The target is a protein from Alphaproteobacteria, annotated as containing a type IV Mrr restriction endonuclease domain; the sequence used may represent only one domain of it. The binding site was formed largely by loops, including Arg106 to Asp110, Arg136 to Thr137 and Lys150 to Val154. It also took in the helical Pro111 and Ala112 and the strand residues Ile133, Thr135, Asp140 and Val142.

Target sequence: MINGEAARRKVATAFAEAVDELVRDRMDGLVEEPDITSRLGQRLEDRFDGQILAGHRVRVISETVTSHGRGSLEKPLGADLYVALSVEDACGLTTTKGVLIQAKRRDRLDPAGLSKQCRRMMHVTRKGSVAWIYTRTGVDVVRATDTTKKEWPVLSASQFFDAVLKCTLGDLRRVPNGSFGNRRALKAMLEKMGADNAIWLELQEQ

Starting binder, a nanobody of 114 residues: QVQLQESGGGLVQAGGSLRLSCAASGSVSGIKDMGWYRQAPGKQREFVAISDSGSTSYAGSVKGRFTISRDNAKNTVYLQMNSLEPEDTAVYYCNVLTRDNMYWGQGTQVTVSA

This is the structural model for those sequences.
Amino acid sequence: MINGEAARRKVATAFAEAVDELVRDRMDGLVEEPDITSRLGQRLEDRFDGQILAGHRVRVISETVTSHGRGSLEKPLGADLYVALSVEDACGLTTTKGVLIQAKRRDRLDPAGLSKQCRRMMHVTRKGSVAWIYTRTGVDVVRATDTTKKEWPVLSASQFFDAVLKCTLGDLRRVPNGSFGNRRALKAMLEKMGADNAIWLELQEQ
Amino acid sequence: QVQLQESGGGLVQAGGSLRLSCAASGSVSGIKDMGWYRQAPGKQREFVAISDSGSTSYAGSVKGRFTISRDNAKNTVYLQMNSLEPEDTAVYYCNVLTRDNMYWGQGTQVTVSA
Repeated sequence: MINGEAARRKVATAFAEAVDELVRDRMDGLVEEPDITSRLGQRLEDRFDGQILAGHRVRVISETVTSHGRGSLEKPLGADLYVALSVEDACGLTTTKGVLIQAKRRDRLDPAGLSKQCRRMMHVTRKGSVAWIYTRTGVDVVRATDTTKKEWPVLSASQFFDAVLKCTLGDLRRVPNGSFGNRRALKAMLEKMGADNAIWLELQEQ
Repeated sequence: QVQLQESGGGLVQAGGSLRLSCAASGSVSGIKDMGWYRQAPGKQREFVAISDSGSTSYAGSVKGRFTISRDNAKNTVYLQMNSLEPEDTAVYYCNVLTRDNMYWGQGTQVTVSA
């Protein structure tokens, strides 16, 4: 998706640092997972929207479920967060990856329960489903397919964003319709995927 | 790879104490946190305690009775269990998070008799 390994890794690290910092700041034991996850969109907007990162202009929009949209949660796929990541190259060609995320605090982790939630998400997207584990040092990521194993391979947040940007993680079909910035399309994905929060990140090569 | 060796389980009367140990060996430089889960007969595995970089967390059911500690030089985590009750009877599992993986121990049986 991004041209050049160095640029891709810089972008992945920058997004990971912002996510990890938000989580670290809120893991002091007084904050439950939904209060952390619901703030990710605004943090990414504040940090990156309109900024240039490794030769790419960044744009960010986000949506959350209101009480009126909770009907989809009663048929839950188990997701806390949906992330779409788009890269537009210099020729104007856009590639988008969608990721469906179940988030858990490390000190609230129930492995069997998480595995059950991940299996439900895999019915929607197998390659696009992950668990984010919130720790005192940031976010650790487990692929949904790995939550049934005896030992769970773990990615850092940086490795997670790098994997999405190099197309080894995420789903090309579970993406918002139309061009970046369409909040109605993002909200439709939030409801369709059964997620409480949705974030759409765009990188436009300059 | 990380290998985990648990010890310290056994049979104890209600009101008694036990100390569990879990020693990690192998590629231990990447350990982020170490902790304990337990599984009582017929129940799901549940969180007990976790120790990371100078911070600890406990399940509500064990707070005040159990103390987790960590010897970073030996890559070993301990669970001091005081005022044991029959409800604490379970297999206790060491759980270790590294930069690359999450590991589970084989488990050690703790039995608390009335």

Residues are numbered sequentially along each chain, not by an antibody scheme. All structures and binding effects described here were computed rather than measured, and may be mistaken.

## Variant 1: position 98

The first variant had serine in place of Thr98, a residue in the nanobody's CDR3 that only grazed target Val154. Predicted binding was improved, and the edit was carried forward. Serine made the same marginal contact, so the interface did not explain the benefit of losing a methyl group.

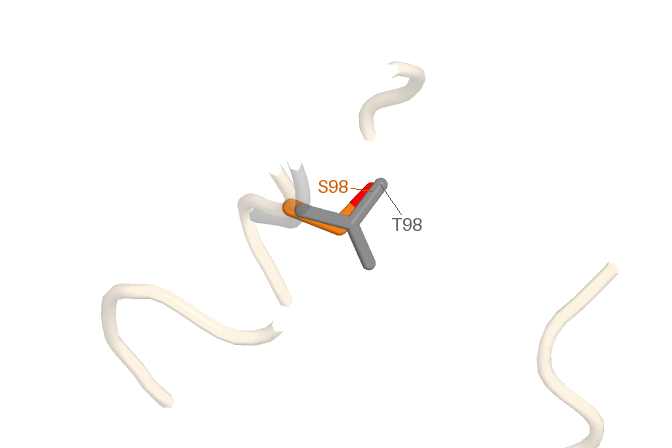
Serine in place of Thr98, with no target residue near enough to draw; close-ups show old side chains in gray, new ones in orange and target residues in blue. Each close-up shows one of several predicted models, with close polar atoms joined by dashes; the description keeps to bonds found in a majority of the models.

## Variant 2: positions 101 and 102

This variant combined isoleucine in place of Asn101 with tyrosine in place of Met102. Asn101 had hydrogen-bonded to the backbone of target Trp152, while Met102 lay against Leu109 and Trp152 and formed a main-chain hydrogen bond with the latter. The pair was predicted to be strongly deleterious, and no reliable binding pose emerged. A branched residue and a rigid ring may have crowded this stretch, though neither could be blamed alone.

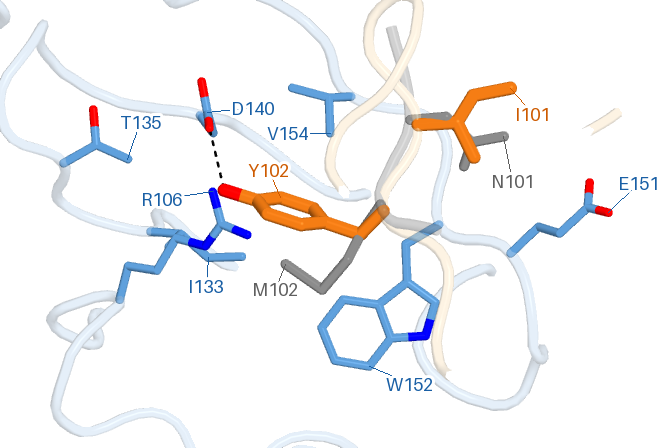
Isoleucine in place of Asn101 and tyrosine in place of Met102, with target Arg106, Glu151, Trp152 and Val154 among the residues drawn.

## Variant 3: positions 50 and 103

Valine was introduced in place of Ile50, which rested on target Arg106 from CDR2, and tryptophan in place of Tyr103, which rested on target Glu151 from CDR3. The modelled interaction became much weaker. Tryptophan still met Glu151 and added a hydrogen bond, but the shorter valine had no persistent target contact. Lost packing around Arg106 was a plausible cause, although the edits were not separated.

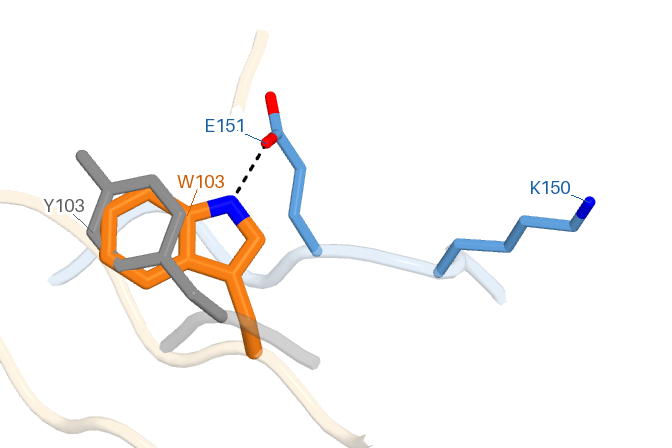
Tryptophan in place of Tyr103, with target Lys150 and Glu151.

## Variant 4: positions 97 and 102

Two CDR3 edits came together: serine in place of Leu97 and alanine in place of Met102. The leucine had touched target Arg106 and Val154, and the methionine Leu109 and Trp152. The result was expected to be a far weaker binder and could not be placed dependably on the target. Shrinking both side chains probably removed much of the loop's hydrophobic contact surface.

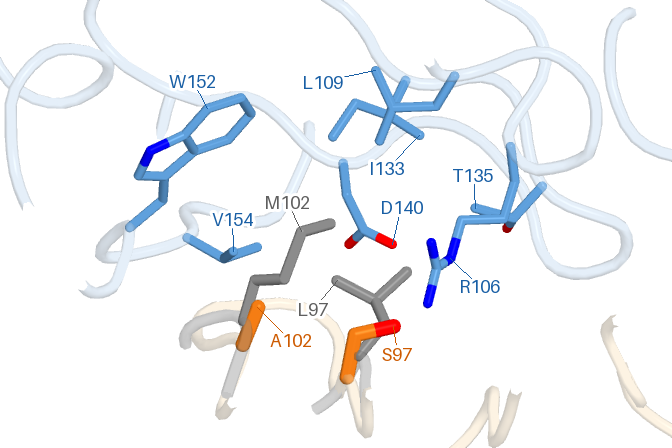
Serine in place of Leu97 and alanine in place of Met102, laid onto the earlier design's pose, with target residues including Arg106, Leu109, Trp152 and Val154.

## Variant 5: position 103

Here lysine stood in place of Tyr103, whose ring had lain against target Glu151. The edit was predicted to be neutral and was not kept. Lysine preserved the packing and formed a salt bridge with Glu151, while binder Asn101 lost its bond to Trp152. The cost of stripping water from two charges may have offset their attraction.

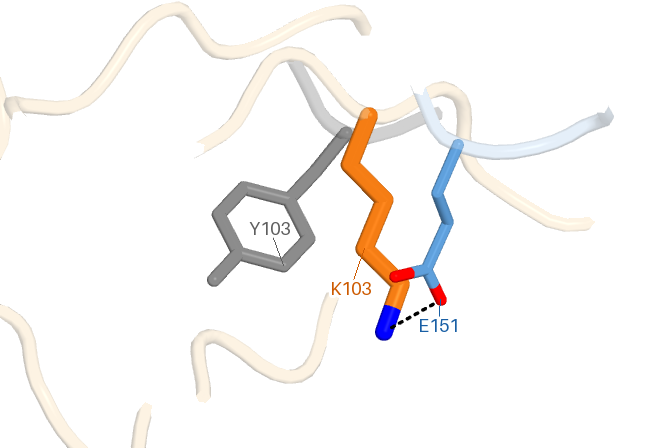
Lysine in place of Tyr103, with target Glu151.

## Variant 6: positions 96 and 99

This variant carried isoleucine in place of Val96 and valine in place of Arg99, CDR3 residues that only brushed target Arg106 and Val154, respectively. Predicted binding was essentially unchanged, and neither edit was retained. Both new residues stayed peripheral, which probably explained the tolerance. The framework's Tyr37 moved from target Leu109 and Pro111 to Arg106, as it also had in variant 3, suggesting that this shift was not itself costly.

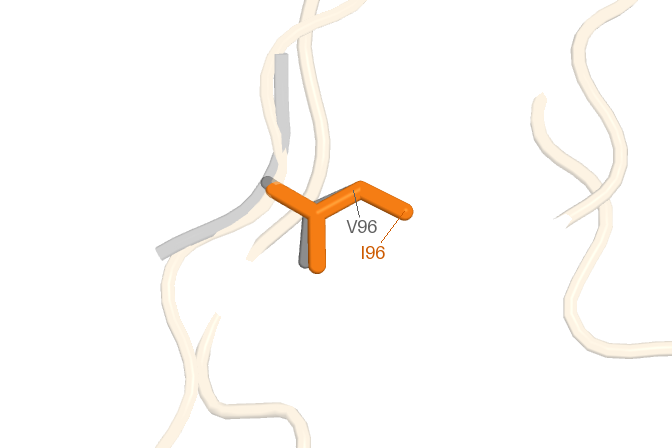
Isoleucine in place of Val96, with no target residue near enough to draw.

## Variant 7: position 97

Phenylalanine was tested in place of Leu97, which sat against target Arg106 and Val154. The edit was predicted to destabilize the complex. The ring kept both contacts and reached Ile133 and Asp140, but binder Asp52 lost its salt bridge with Arg136 and Met102 left Leu109. Phenylalanine may have covered the carboxylate of Asp140 without offering it a hydrogen bond.

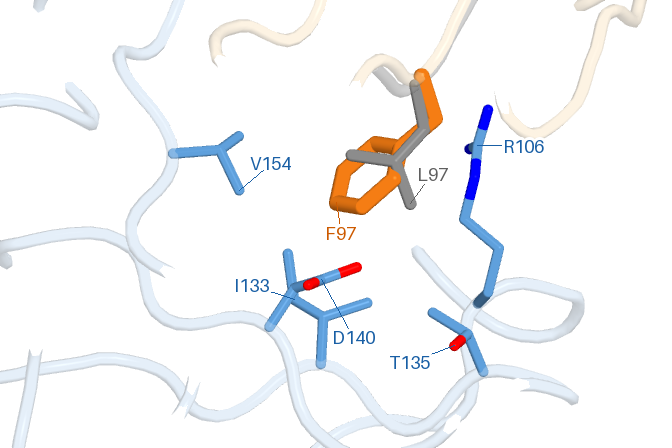
Phenylalanine in place of Leu97, with target Arg106, Ile133, Thr135, Asp140 and Val154.

## Variant 8: positions 57 and 98

Leucine in place of Ser57 was paired with alanine in place of Ser98. From CDR2, Ser57 had touched and hydrogen-bonded to target Asp107, whereas Ser98 scarcely reached Val154. The modelled interaction became weaker. Leucine still lay against Asp107 but could not bond to it, and alanine remained marginal. A nonpolar group beside an acid was a likely liability, though the alanine may have contributed.

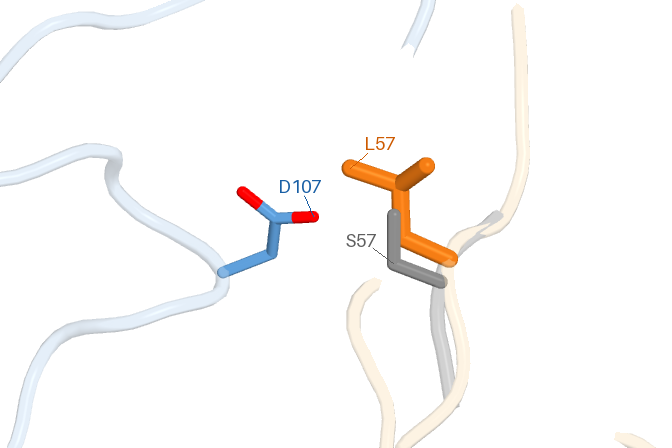
Leucine in place of Ser57, with target Asp107.

## Variant 9: position 95

This variant had glutamate in place of Asn95, a CDR3 residue that hydrogen-bonded to target Arg106. Predicted binding was sharply reduced. Glutamate did form a salt bridge with the arginine, while binder Asn101 lost its bond to Trp152. Because the nanobody's Asp33 already paired with Arg106, a second acid may have brought repulsion and a burial cost that the neutral amide avoided.

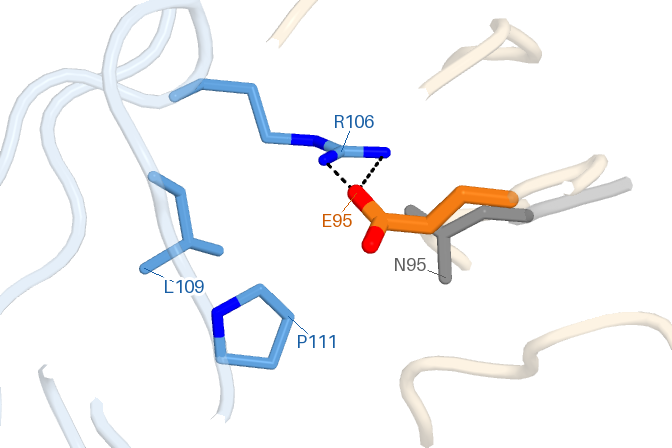
Glutamate in place of Asn95, with target Arg106, Leu109 and Pro111.

## Variant 10: position 57

Aspartate was introduced in place of Ser57, the hydrogen-bonding partner of target Asp107. This variant was expected to be a weaker binder. The aspartate gained a salt bridge with target Arg136 but sat close to the like charge of Asp107, and repulsion probably outweighed the gain. Like leucine before it, it did not reproduce serine's hydrogen bond.

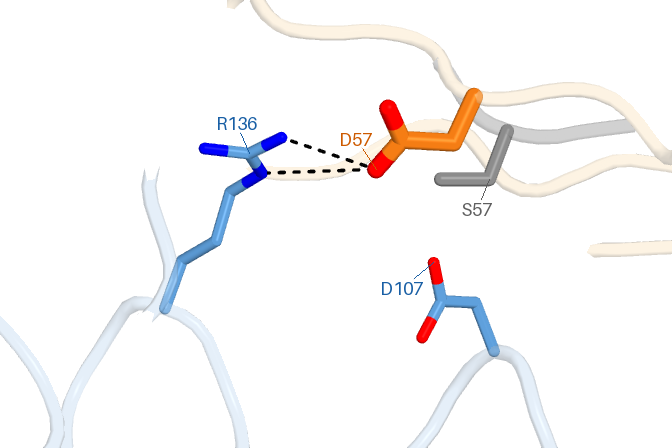
Aspartate in place of Ser57, with target Asp107 and Arg136.

## Variant 11: positions 101 and 102

The edits were glycine in place of Asn101, which bonded to the backbone of target Trp152, and leucine in place of Met102, which touched Leu109 and Trp152. Together they were predicted to be beneficial, and this became the best design so far. Glycine only skimmed Trp152 to Val154, while leucine kept the packing and main-chain bond with Trp152. No new bond explained the gain, although glycine's flexibility may have eased the loop's fit.

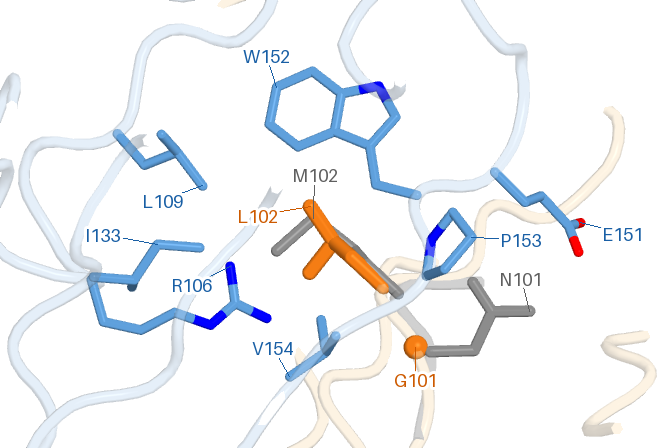
Glycine in place of Asn101 and leucine in place of Met102, with target residues including Leu109, Trp152, Pro153 and Val154.

## Variant 12: position 97

Tryptophan was tested in place of Leu97, which now rested only on target Arg106. Predicted binding was about the same, so Leu97 stayed. The indole touched Arg106, Leu109, Ile133, Asp140, Val142 and Val154, and hydrogen-bonded to Asp140 as phenylalanine could not. Losses elsewhere may have cancelled these gains: binder Phe47 no longer packed against Asp107, Ser57 lost its bond to it, and Lys32 lost packing against Asp140.

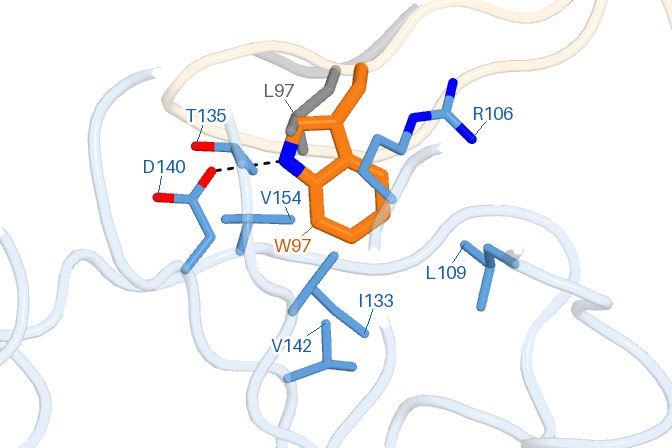
Tryptophan in place of Leu97, with target residues including Arg106, Ile133, Asp140, Val142 and Val154.

## Variant 13: positions 97 and 102

This variant joined tryptophan in place of Leu97 with methionine in place of Leu102; the leucines had contacted target Arg106 and Trp152, respectively. The combination was predicted to stabilize the complex and became the best design so far. Tryptophan again bonded to Asp140 and covered Arg106, Ile133, Val142 and Val154, and binder Trp104 gained contacts with Lys150. Methionine, the only difference from variant 12, met Trp152 just as leucine had. Its flexible, unbranched chain may have accommodated the large indole better.

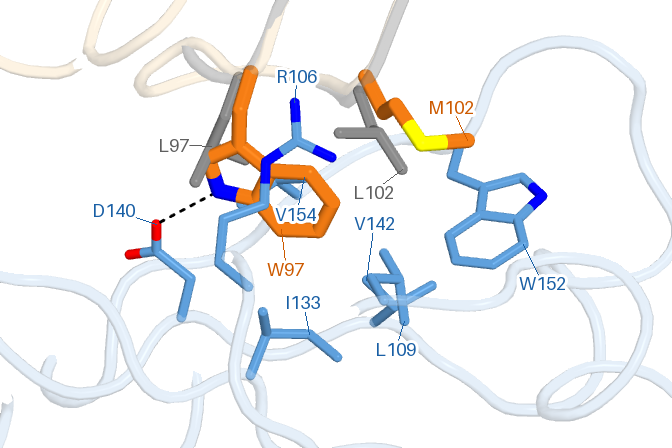
Tryptophan in place of Leu97 and methionine in place of Leu102, with target residues including Arg106, Asp140, Trp152 and Val154.

## Variant 14: positions 99 and 103

Isoleucine in place of Arg99, which had grazed target Val154, accompanied aspartate in place of Tyr103, which had lain against target Glu151. The modelled interaction became far weaker. Isoleucine made a main-chain bond with Val154, but aspartate held no lasting contact, and binder Lys32 lost its bond to Thr137. Repulsion from Glu151 was a reasonable inference, consistent with the tolerance of lysine at 103, though the aspartate was not tested alone.

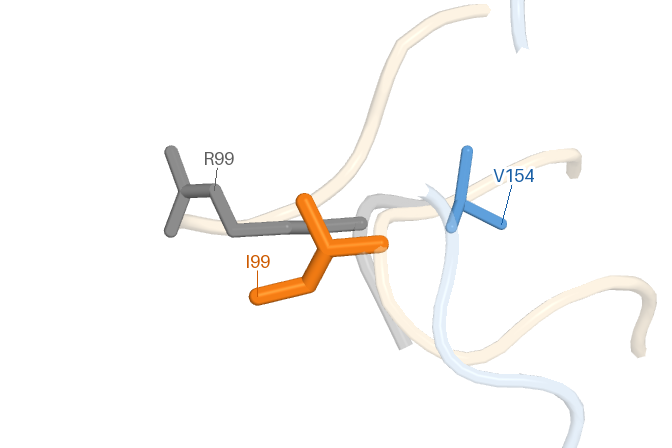
Isoleucine in place of Arg99, with target Val154 and the old binder laid onto the new pose.

## Variant 15: positions 50 and 99

This variant had glutamate in place of Ile50, by now in contact with target Arg106 and Asp107, and leucine in place of Arg99, at the edge of Val154. The edits were predicted to be severely deleterious, leaving the pose unresolved. Glutamate probably traded useful hydrophobic packing for a charge near Asp107, although an effect of the leucine could not be excluded.

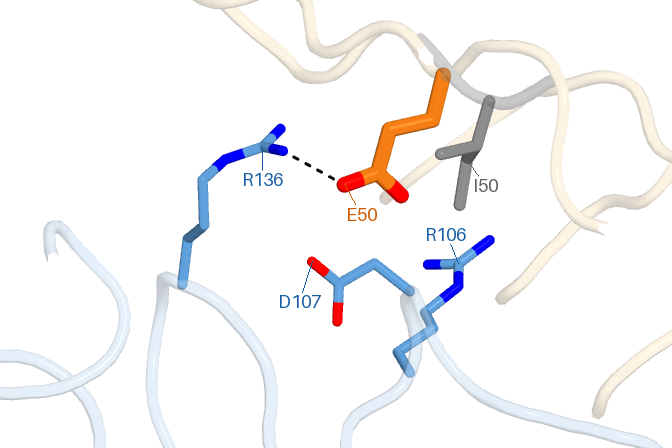
Glutamate in place of Ile50, with target Arg106, Asp107 and Arg136.

## Variant 16: positions 96 and 98

Phenylalanine was introduced in place of Val96 and alanine in place of Ser98, residues that only brushed target Arg106 and Val154, respectively. Predicted binding was reduced. Both replacements stayed marginal and binder Trp97 gained contact with Leu109, so the contacts did not explain the decline. The cause may have lain in the shape of CDR3 itself.

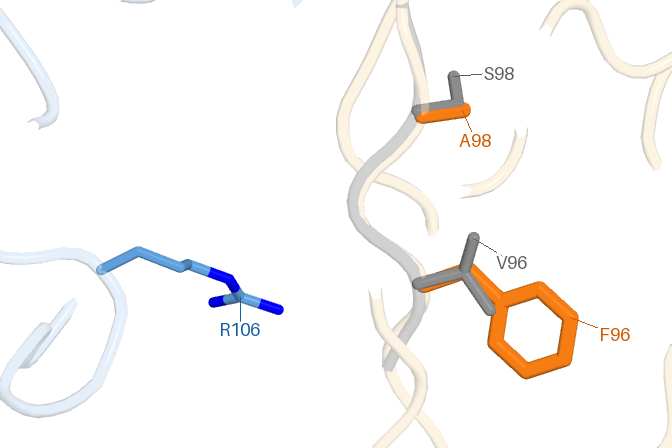
Phenylalanine in place of Val96 and alanine in place of Ser98, with target Arg106.

## The resulting design

The best design overall was variant 13, with tryptophan in place of Leu97, serine in place of Thr98 and glycine in place of Asn101; position 102 had returned to methionine. Its interface was modelled with confidence, and it was expected to be a much stronger binder than the starting nanobody.

Final sequence: QVQLQESGGGLVQAGGSLRLSCAASGSVSGIKDMGWYRQAPGKQREFVAISDSGSTSYAGSVKGRFTISRDNAKNTVYLQMNSLEPEDTAVYYCNVWSRDGMYWGQGTQVTVSA

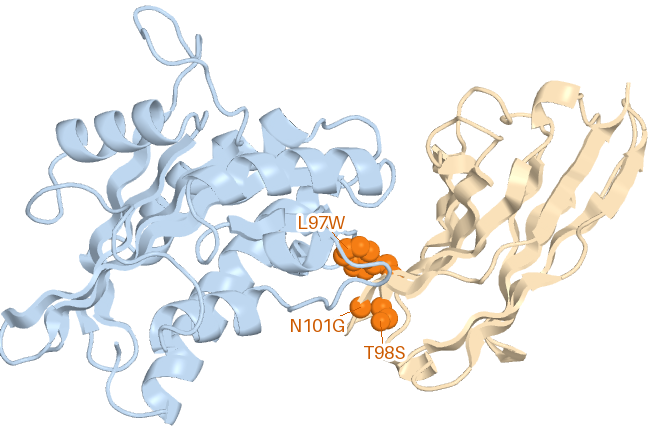
The whole final complex, with the target in pale blue, the binder in pale orange and side chains that differ from the start as orange spheres.

The predictions favored a binder that surrounded target Arg106 with one acid at position 33, a neutral amide at 95 and hydrophobic bulk at 50 and 97. Tryptophan at 97 both covered the nonpolar patch of Ile133, Val142 and Val154 and bonded to Asp140, but brought a predicted gain only with methionine at 102. Binder Asp100 and Met102 held target Val154 and Trp152 through main-chain bonds, in a loop where serine at 98 and glycine at 101 accompanied better predicted binding. Around this core, binder Lys32 engaged Thr137 and Asp140, Tyr37 and Trp104 lay against Pro111, and tyrosine or lysine at 103 suited Glu151.

The predictions disfavored a second acid at Arg106, aspartate at 57 near Asp107, and phenylalanine at 97. With less certainty, because the edits came in pairs, they also argued against an acid facing Glu151, a shorter or charged residue at 50, leucine at 57, shrinking 97 and 102 together, and added bulk at 101 and 102. Throughout, an extra salt bridge or a larger contact surface was not by itself enough to improve predicted binding.